User: The target is a type II toxin-antitoxin system RelE/ParE family toxin from Aequorivita, with this sequence: MDFNLEFSREADIEFNTIDCFFCAIGVGARFHKDFHLQMMRIQSNPFQFQVRYGDIRIVHLKDFKYSIHYNVVNETITVLRILNQHQSY
The starting binder is a nanobody, numbered straight along its chain: QVQLQESGGGLVQAGGSLRLSCTASGRTFRIYVMGWFRQAPGKEREFVATVGDDNSLTDYADSVKGRFTISRDNAKNTVYLQMNSLKPEDTAVYYCAALTITGLSLTNLTLYWGQGTQVTVSS

Predicted complex (target, then binder):
Amino acid sequence: MDFNLEFSREADIEFNTIDCFFCAIGVGARFHKDFHLQMMRIQSNPFQFQVRYGDIRIVHLKDFKYSIHYNVVNETITVLRILNQHQSY
Amino acid sequence: QVQLQESGGGLVQAGGSLRLSCTASGRTFRIYVMGWFRQAPGKEREFVATVGDDNSLTDYADSVKGRFTISRDNAKNTVYLQMNSLKPEDTAVYYCAALTITGLSLTNLTLYWGQGTQVTVSS
């Protein structure tokens, strides 16, 4: 089953900010690969990760202290936030 | 649009080897990550291996590390999965996947899937 993928305005800003930081310190390629692997896993089966709060599911990056917060509504996956694991959500 | 075509599946005895191929065709701006997933009957589709935009950025599921090798030939738009020391538990339909960025936004991600190729490992 194919799901549509959307990023909230907040998540888009967060991704670009995080990407800019990691690229500046020389680890951008590793960040991209980790982020994109998790996105591939979400899109392959968005229900494999349990709901954590409200209707929101959380996937942690493997090598970076960031998490992808998303929900699934009407066959659309919405990435809502990309947050540092040291921050409250 | 990107179309993915897998090949190389089949029946093999335990301990044997197979090499899967997946060729991407169609109009794309960038194929960022290519990878392989598999689905056994009655199970969820699971991650097997990924490779970034060159062969230096690879990752593998724990269950296949040391036995499977992913590689990519960008001149042919093809990703390969060399599967060695095959076990009956590797029996599954193997799907090629490609993650692309279309347009100018880094968040405009589209995931494409192949049709799958059957791998059957007999004891």
């Amino acid at each position: 089953m194919d799901f549509n993928l959307e990023f909230s305005r907040e998540a888009d800003i967060e991704f670009n900010t995080i990407d800019c930081f990691f690229c500046a310190i020389g680890v951008g390629a590793r960040f991209h690969k980790d982020f994109h692997l998790q996105m591939m896993r979400i899109q392959s089966n968005p229900f494999q990760f349990q709901v954590r709060y409200g209707d929101i599911r959380i996937v942690h990056l493997k090598d970076f202290k960031y998490s992808i917060h998303y929900n699934v509504v009407n066959e659309t996956i919405t990435v809502l936030r990309i947050l540092n694991q040291h921050q409250s959500y | 649009q990107v179309q993915l075509q897998e090949s190389g599946g089949g029946l093999v005895q335990a301990g044997g080897s197979l090499r899967l191929s997946c060729t991407a065709s169609g109009r794309t701006f960038r194929i960022y990550v290519m990878g392989w997933f598999r689905q056994a009957p009655g199970k969820e589709r699971e991650f097997v291996a990924t490779v970034g935009d060159d062969n230096s950025l690879t990752d593998y599921a724990d269950s296949v590390k040391g036995r499977f090798t992913i590689s990519r030939d960008n001149a042919k738009n093809t990703v390969y999965l060399q599967m060695n020391s095959l076990k009956p538990e590797d029996t599954a339909v193997y799907y090629c996947a490609a993650l692309t960025i279309t347009g100018l936004s880094l968040t405009n991600l589209t995931l494409y899937w192949g049709q799958g190729t059957q791998v059957t490992v007999s004891s």
Every structure and binding outcome discussed here is computed; no laboratory affinity measurement backs any of them.
Quick sanity check on G35->L/L111->Y: predicted gain, loss, or wash? In the starting design, G35 in CDR1 only just reaches the target's M40, while L111 in CDR3 packs against the target's M40 and Q43.

Model: Loss, and a large one by prediction. The model no longer settles on a trustworthy placement, so there are no new contacts to read. Both replacements add bulk, which may be the trouble, but the pair can't say which one matters. The starting design stays the reference.

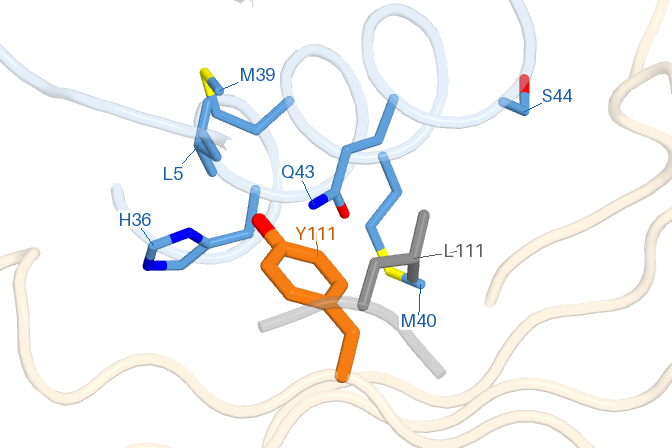
L111->Y in close-up, with the old side chain gray, the new one orange, and target residues including M40, Q43 and S44 blue. These views use one predicted model apiece and draw its polar contacts as dashes; the discussion ignores those that don't recur across predictions.

User: Suppose someone swapped in N55->E. Would that be an upgrade for predicted binding? N55 is in CDR2 and has no steady contact with the target.

Model: No, more of a wash in the predictions. E55 has no steady contact either. A side chain that doesn't meet the target probably has little to offer, even when it gains a negative charge. The reference is unchanged.

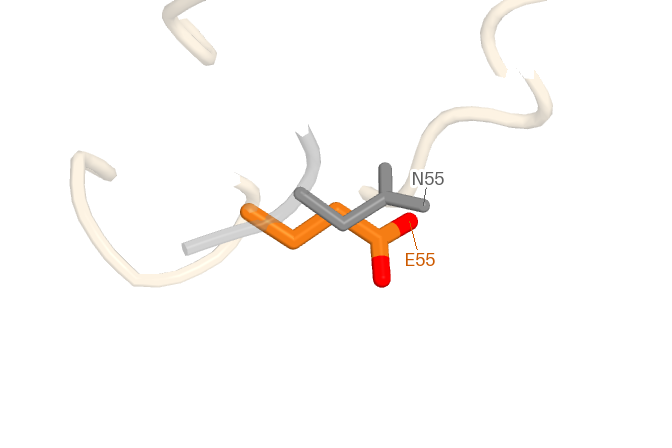
N55->E in close-up, with no target residue near enough to be drawn.

User: Does L111->R weaken or strengthen the predicted association of the binder with the target? This is the same CDR3 leucine, resting on the target's M40 and Q43.

Model: Weakens it, by a wide predicted margin. The pose becomes unreliable, so R111 can't be assigned any contacts. A likely reason is that a long, charged side chain is a poor substitute for a greasy one beside M40. The reference stays as it was.

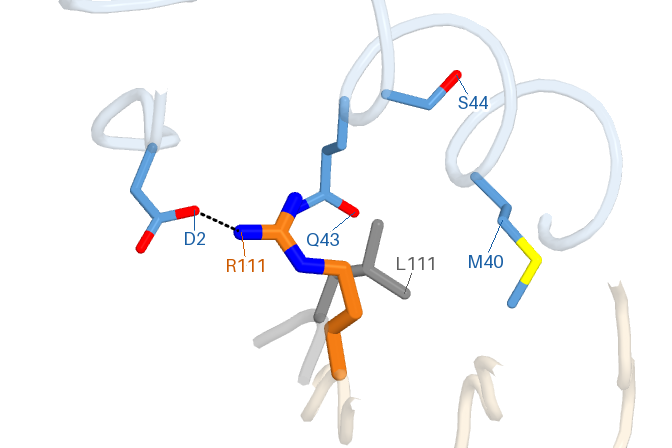
L111->R in close-up, with the target's D2, M40, Q43 and S44.

User: Quick sanity check on L106->H: predicted gain, loss, or wash? L106, also in CDR3, packs on the target's F15.

Model: Wash, as far as the predictions can tell. H106 still packs on F15. Histidine's ring can plausibly lie against an aromatic neighbor much as leucine does, which would explain the small effect. The reference keeps L106.

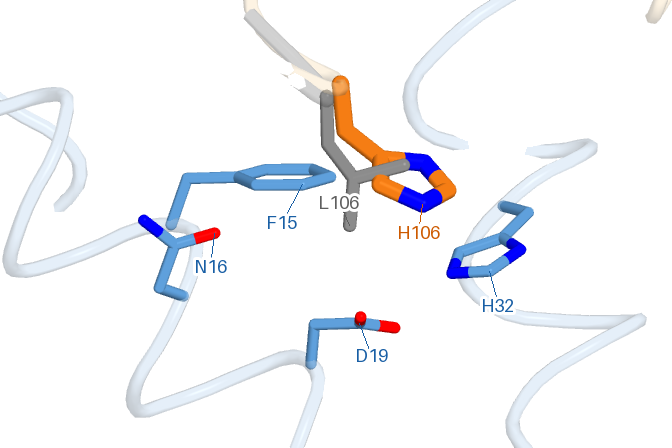
L106->H in close-up, with the target's F15, N16, D19 and H32.

User: Suppose someone swapped in G35->M. Would that be an upgrade for predicted binding? G35 has no side chain and makes only marginal contact with M40 of the target.

Model: No, a downgrade, and a large one in the model. The binder loses its dependable placement. Methionine is greasy, as is M40, so polarity isn't an obvious culprit; the added size may be. The reference keeps its glycine.

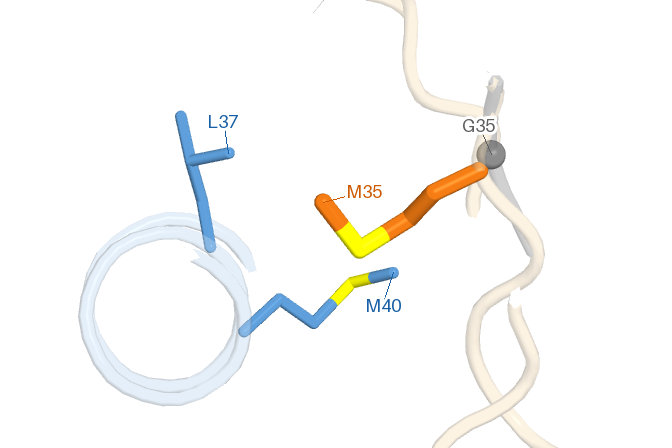
G35->M laid onto the earlier design's pose, with the target's L37 and M40.

User: Does D59->G/T107->I weaken or strengthen the predicted association? D59 in CDR2 forms a salt bridge with the target's K62. T107 in CDR3 packs on the target's F7 and F15 and hydrogen-bonds to its D12.

Model: Weakens it greatly, according to the predictions, and no reliable pose remains. Glycine can't form the salt bridge, and isoleucine's side chain can't form the hydrogen bond, so losing either or both may contribute. With the two changed together, the blame can't be divided. The reference holds.

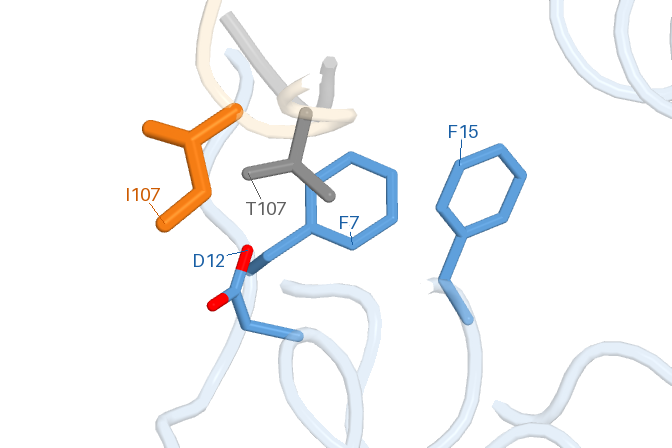
T107->I laid onto the earlier design's pose, with the target's F7, D12 and F15.

User: Quick sanity check on Y32->K: predicted gain, loss, or wash? Y32 in CDR1 packs on H32 and H36 of the target.

Model: Gain, by prediction, and K32 is carried forward in the new reference. The lysine itself touches less, keeping only H36. The whole pose shifts, though: binder D53 gains a salt bridge with the target's K33, V33 reaches L37, and F47 trades L37 for R41, while T107 loses its hydrogen bond to D12. The contacts don't clearly explain the gain; the shift may matter more than lysine's own touch.

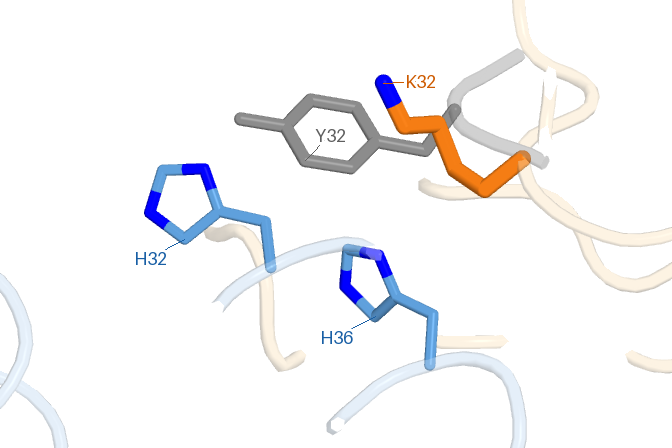
Y32->K in close-up, with the target's H32 and H36.

User: Suppose someone swapped in G35->I on this new reference. Would that be an upgrade for predicted binding? G35 still only grazes the target's M40.

Model: No, a downgrade, again a large predicted one, with no dependable pose. Isoleucine is branched where methionine is not, yet both fare badly, which fits the idea that this spot has little room for a side chain. The reference remains the K32 design.

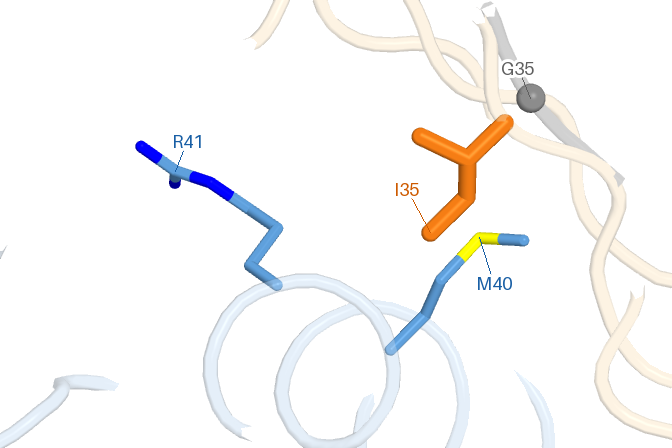
G35->I laid onto the earlier design's pose, with the target's M40 and R41.

User: Does L104->S weaken or strengthen the predicted association? L104 lies in CDR3 but has no steady contact with the target.

Model: Does neither, in the predictions. S104 has no steady contact either, though K32 loses its packing on H36. Since position 104 doesn't meet the target, exchanging a greasy side chain for a small polar one probably costs little there. The reference stands.

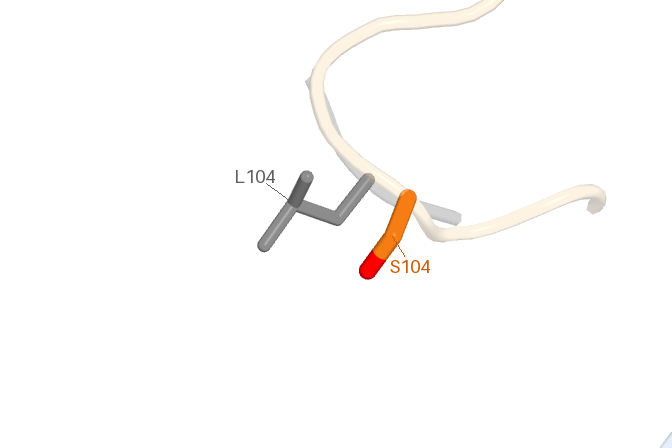
L104->S in close-up, with no target residue near enough to be drawn.

User: Quick sanity check on L57->Q: predicted gain, loss, or wash? In the current reference, L57 in CDR2 packs on the target's K33, D34 and L37.

Model: Loss, a plain one by prediction. Q57 keeps K33 but gives up D34 and L37, and the neighboring D59 loses a salt bridge with the target's R41. A polar amide is probably a weaker partner than leucine for a greasy residue like L37. The reference keeps L57.

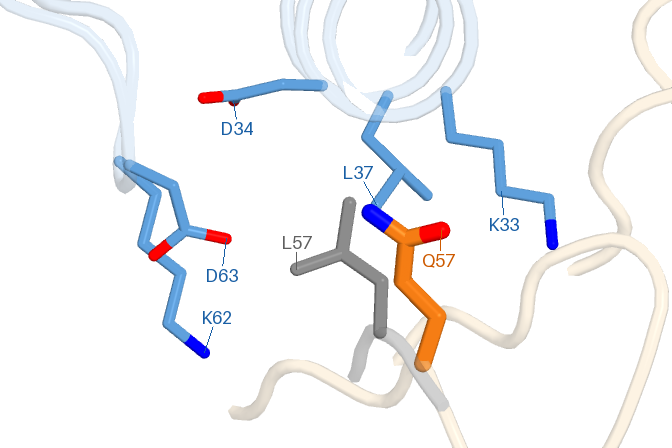
L57->Q in close-up, with the target's K33, D34, L37, K62 and D63.

User: Suppose someone swapped in G35->L alone. Would that be an upgrade for predicted binding? It was paired with L111->Y before; here L111 stays, and G35 still has only its faint contact with M40.

Model: No, a downgrade, and a large one in the model, with no trustworthy pose. Leucine at 35 is therefore enough to spoil the prediction by itself, probably through bulk. That leaves the effect of Y111 in the earlier pair unknown. The reference doesn't change.

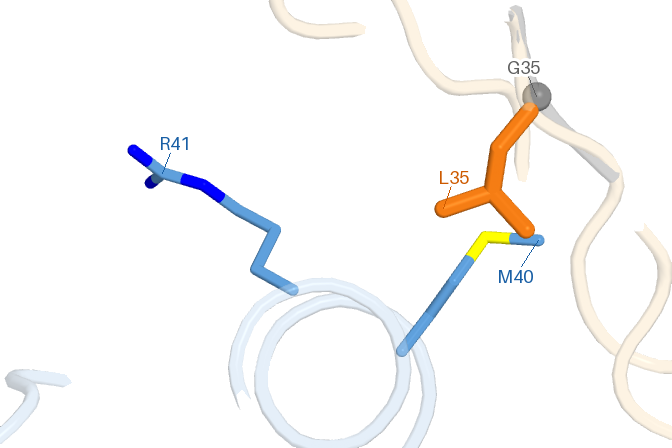
G35->L laid onto the earlier design's pose, with the target's M40 and R41.

User: Does R30->G/L111->I weaken or strengthen the predicted association? R30 in CDR1 has no steady contact with the target; L111 now packs on its M40, Q43 and S44.

Model: Strengthens it, by prediction, so G30 and I111 join K32 in the new reference. G30 still touches nothing steadily, and I111 keeps M40 and Q43 but not S44. As the pose shifts, F37 gains R41, E44 gains N45 and F47 regains L37, while D53 loses its salt bridge with K33. These mixed changes don't settle the cause, and neither replacement can claim the credit alone.

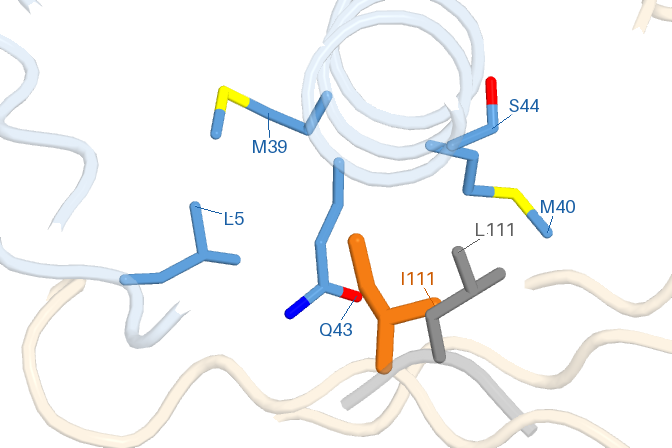
L111->I in close-up, with the target's L5, M39, M40, Q43 and S44.

User: Quick sanity check on G35->Q: predicted gain, loss, or wash? This puts a polar side chain where glycine barely meets the target's M40.

Model: Loss, and a large predicted one, with the placement unreliable again. Polar glutamine fails here just as the greasy replacements do, so size looks like a better explanation than polarity. The reference keeps G35.

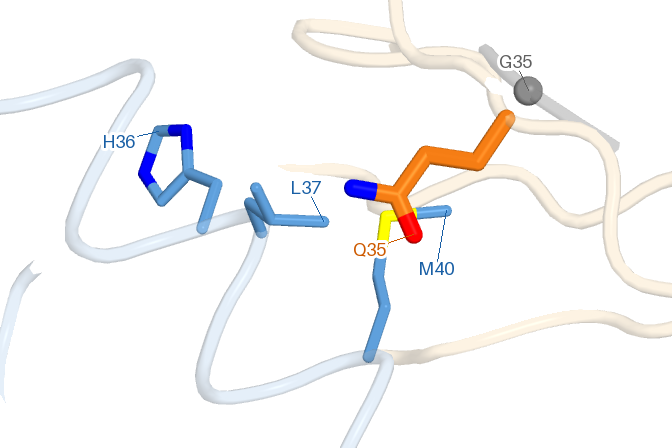
G35->Q laid onto the earlier design's pose, with the target's H36, L37 and M40.

User: Suppose someone swapped in S105->R. Would that be an upgrade for predicted binding? S105 in CDR3 hydrogen-bonds to the target's D12.

Model: No, more of a wash in the predictions. Despite its opposite charge, R105 makes only a marginal contact with D12. T107 picks up a hydrogen bond to D12 and packing on F7, while L106 loses its F7 contact and its backbone hydrogen bond to D12. These gains and losses may roughly cancel. The reference stays put.

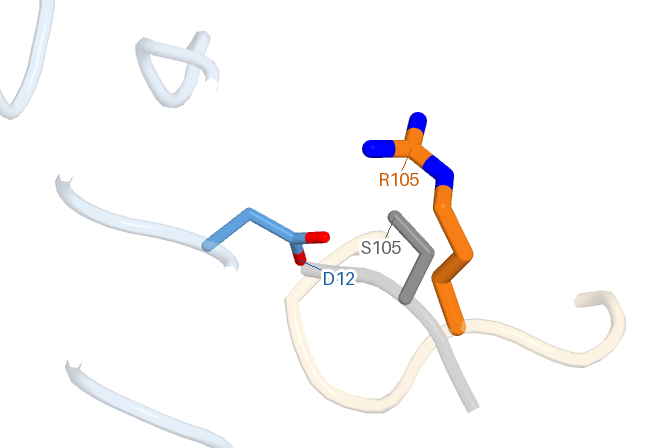
S105->R in close-up, with the target's D12.

User: Does V33->Q weaken or strengthen the predicted association? V33 in CDR1 packs on the target's H36 and M40.

Model: Strengthens it, by a large predicted margin, and Q33 enters the reference. Its side chain hydrogen-bonds to the backbone of the target's K33 and to H36, while still packing on H36 and M40 and adding K33. The likely advantage is that glutamine can form hydrogen bonds that valine's side chain can't, without giving up the packing. Nearby, T50 gains L37 and L57 moves onto A29 and R30, though K32 loses H36.

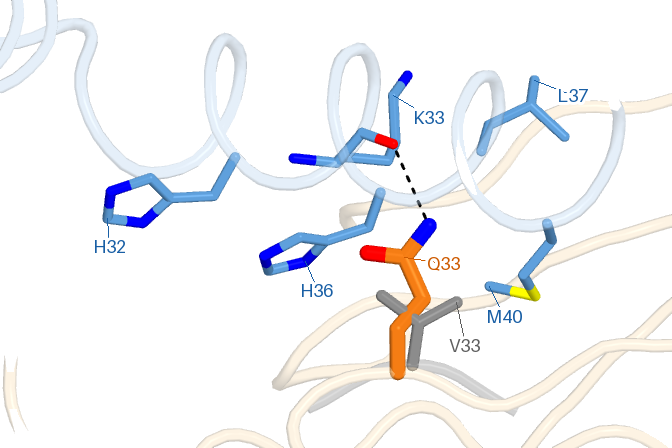
V33->Q in close-up, with the target's H32, K33, H36, L37 and M40.

User: Quick sanity check on L57->P/I111->L: predicted gain, loss, or wash? L57 now packs on the target's A29 and R30, and I111 on its L5, M39, M40 and Q43.

Model: Loss, a plain one by prediction. P57 hardly reaches K33, and L111 keeps only M40 and Q43. Q33 also loses its hydrogen bond to H36 and its packing on K33. Reduced contact at both changed positions may contribute, but their effects can't be separated. The reference keeps L57 and I111.

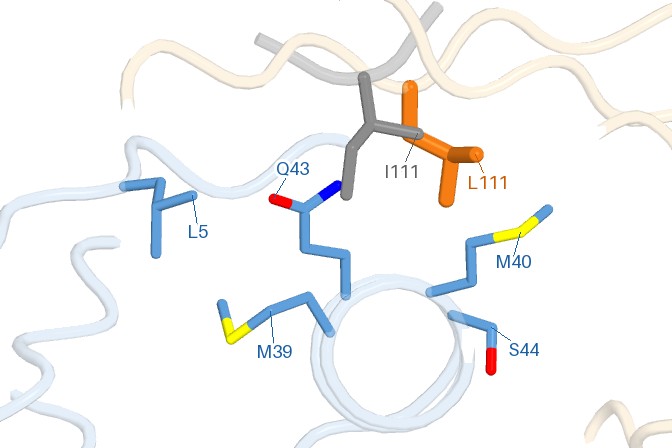
I111->L in close-up, with the target's L5, M39, M40, Q43 and S44.

User: Suppose someone swapped in L57->I/I101->M. Would that be an upgrade for predicted binding? L57 sits on the target's A29 and R30, while I101 in CDR3 packs on its H36.

Model: No, more of a wash in the predictions. I57 packs on A29 and K33, and M101 moves from H36 to F15. Both positions stay greasy and in contact, which may be why little changes overall, although T58 loses its backbone hydrogen bond to K33. The reference is kept.

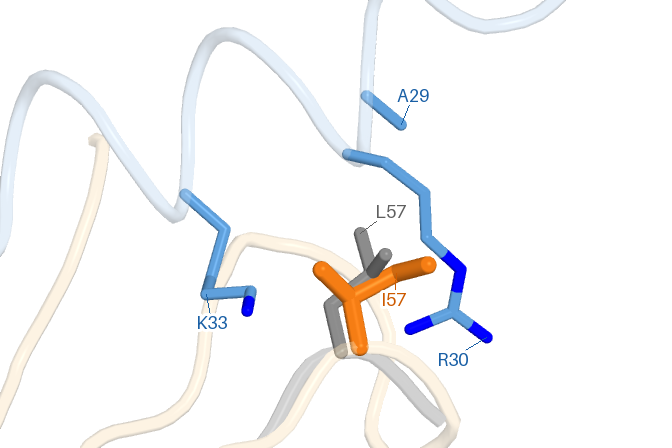
L57->I in close-up, with the target's A29, R30 and K33.

User: Does L106->Q weaken or strengthen the predicted association? L106 now packs on the target's F7, F15 and F35, and its backbone hydrogen-bonds to D12.

Model: Does neither, by prediction. Q106 keeps only F15, and S105 loses its hydrogen bond to D12. In exchange, T107 gains F7 and a hydrogen bond to D12, and E44 gains one to N45. Compensation by these neighbors is a plausible reason for the even result. The reference retains L106.

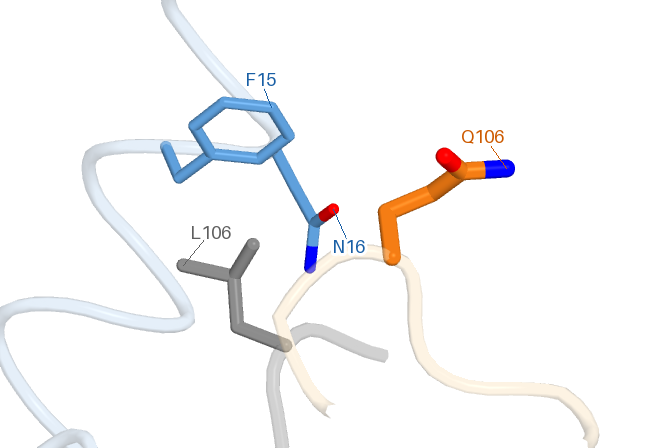
L106->Q with the old binder laid onto the new pose, beside the target's F15 and N16.

User: Quick sanity check on T50->M/L57->E: predicted gain, loss, or wash? T50 in CDR2 packs on the target's L37, and L57 on its A29 and R30.

Model: Loss, a plain one by prediction. M50 reaches more of the target, packing on K33, L37 and M40, but E57 only skims A29 and K33. Q33 loses its hydrogen bond to the backbone of K33 and its packing on K33 and M40. That disruption may outweigh M50's added contacts, though the pair doesn't show which replacement causes it. The reference is unchanged.

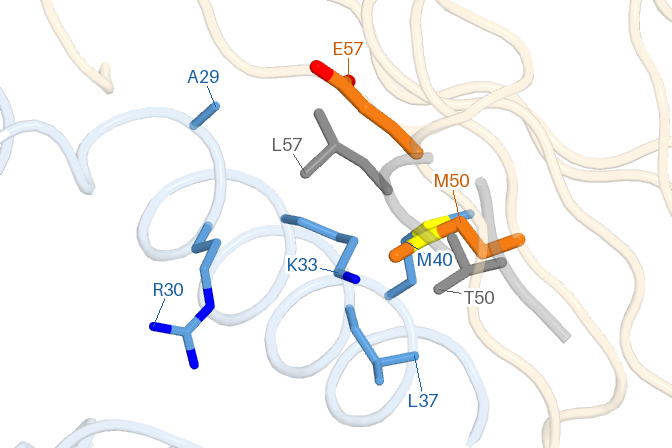
T50->M/L57->E in close-up, with the target's A29, R30, K33, L37 and M40.

User: Which design is the overall best, then, and what does this target want from a binder?

Model: The best is the V33->Q design, which also carries Y32->K, R30->G and L111->I. It is predicted to bind far better than the start. Its sequence: QVQLQESGGGLVQAGGSLRLSCTASGRTFGIKQMGWFRQAPGKEREFVATVGDDNSLTDYADSVKGRFTISRDNAKNTVYLQMNSLKPEDTAVYYCAALTITGLSLTNLTIYWGQGTQVTVSS

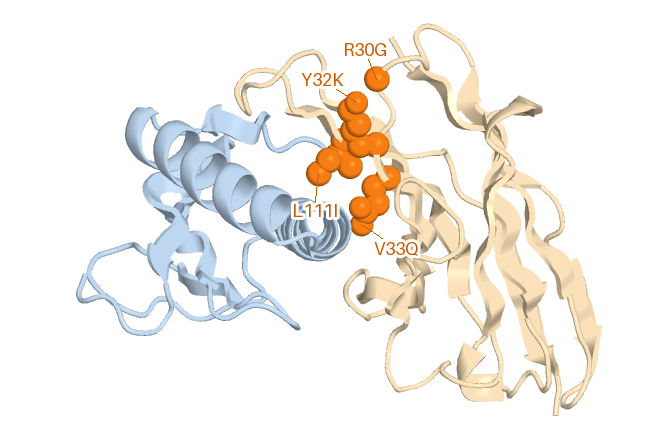
The whole final complex, with the target pale blue, the binder pale orange, and the side chains that differ from the start shown as orange spheres.

The predictions favor a binder that combines greasy packing with a few well-placed polar contacts. Position 33 gives the clearest lesson: beside the target's K33 and H36, they favor a side chain that can hydrogen-bond and still pack, as glutamine does. Close by, position 35 should stay glycine, since leucine, methionine, isoleucine and glutamine all lose badly there.

Position 57 favors a greasy side chain. Glutamine alone is worse; proline and glutamate are also worse, but each arrived with another change. Isoleucine holds even, also in company. Position 111, near M40 and Q43, favors a greasy residue over arginine. Isoleucine appears in the best design, but its advantage over leucine is never isolated.

The framework's F37 and F47 supply further packing around L37, M40 and R41, though neither was varied. D59 offers a negative charge to the target's K62, and T107 can reach D12; replacing both together is costly, so keeping them is the cautious choice. Positions 105 and 106 tolerate change, apparently because neighboring residues can make up for lost contacts.

Lysine at 32 is favored over tyrosine, but for no clear reason, as it has no listed contact in the final model. Changes at 55 and 104, away from the target, bring no predicted benefit. What to avoid, then, is bulk at 35, a charge at 111, and the loss of greasy contact at 57.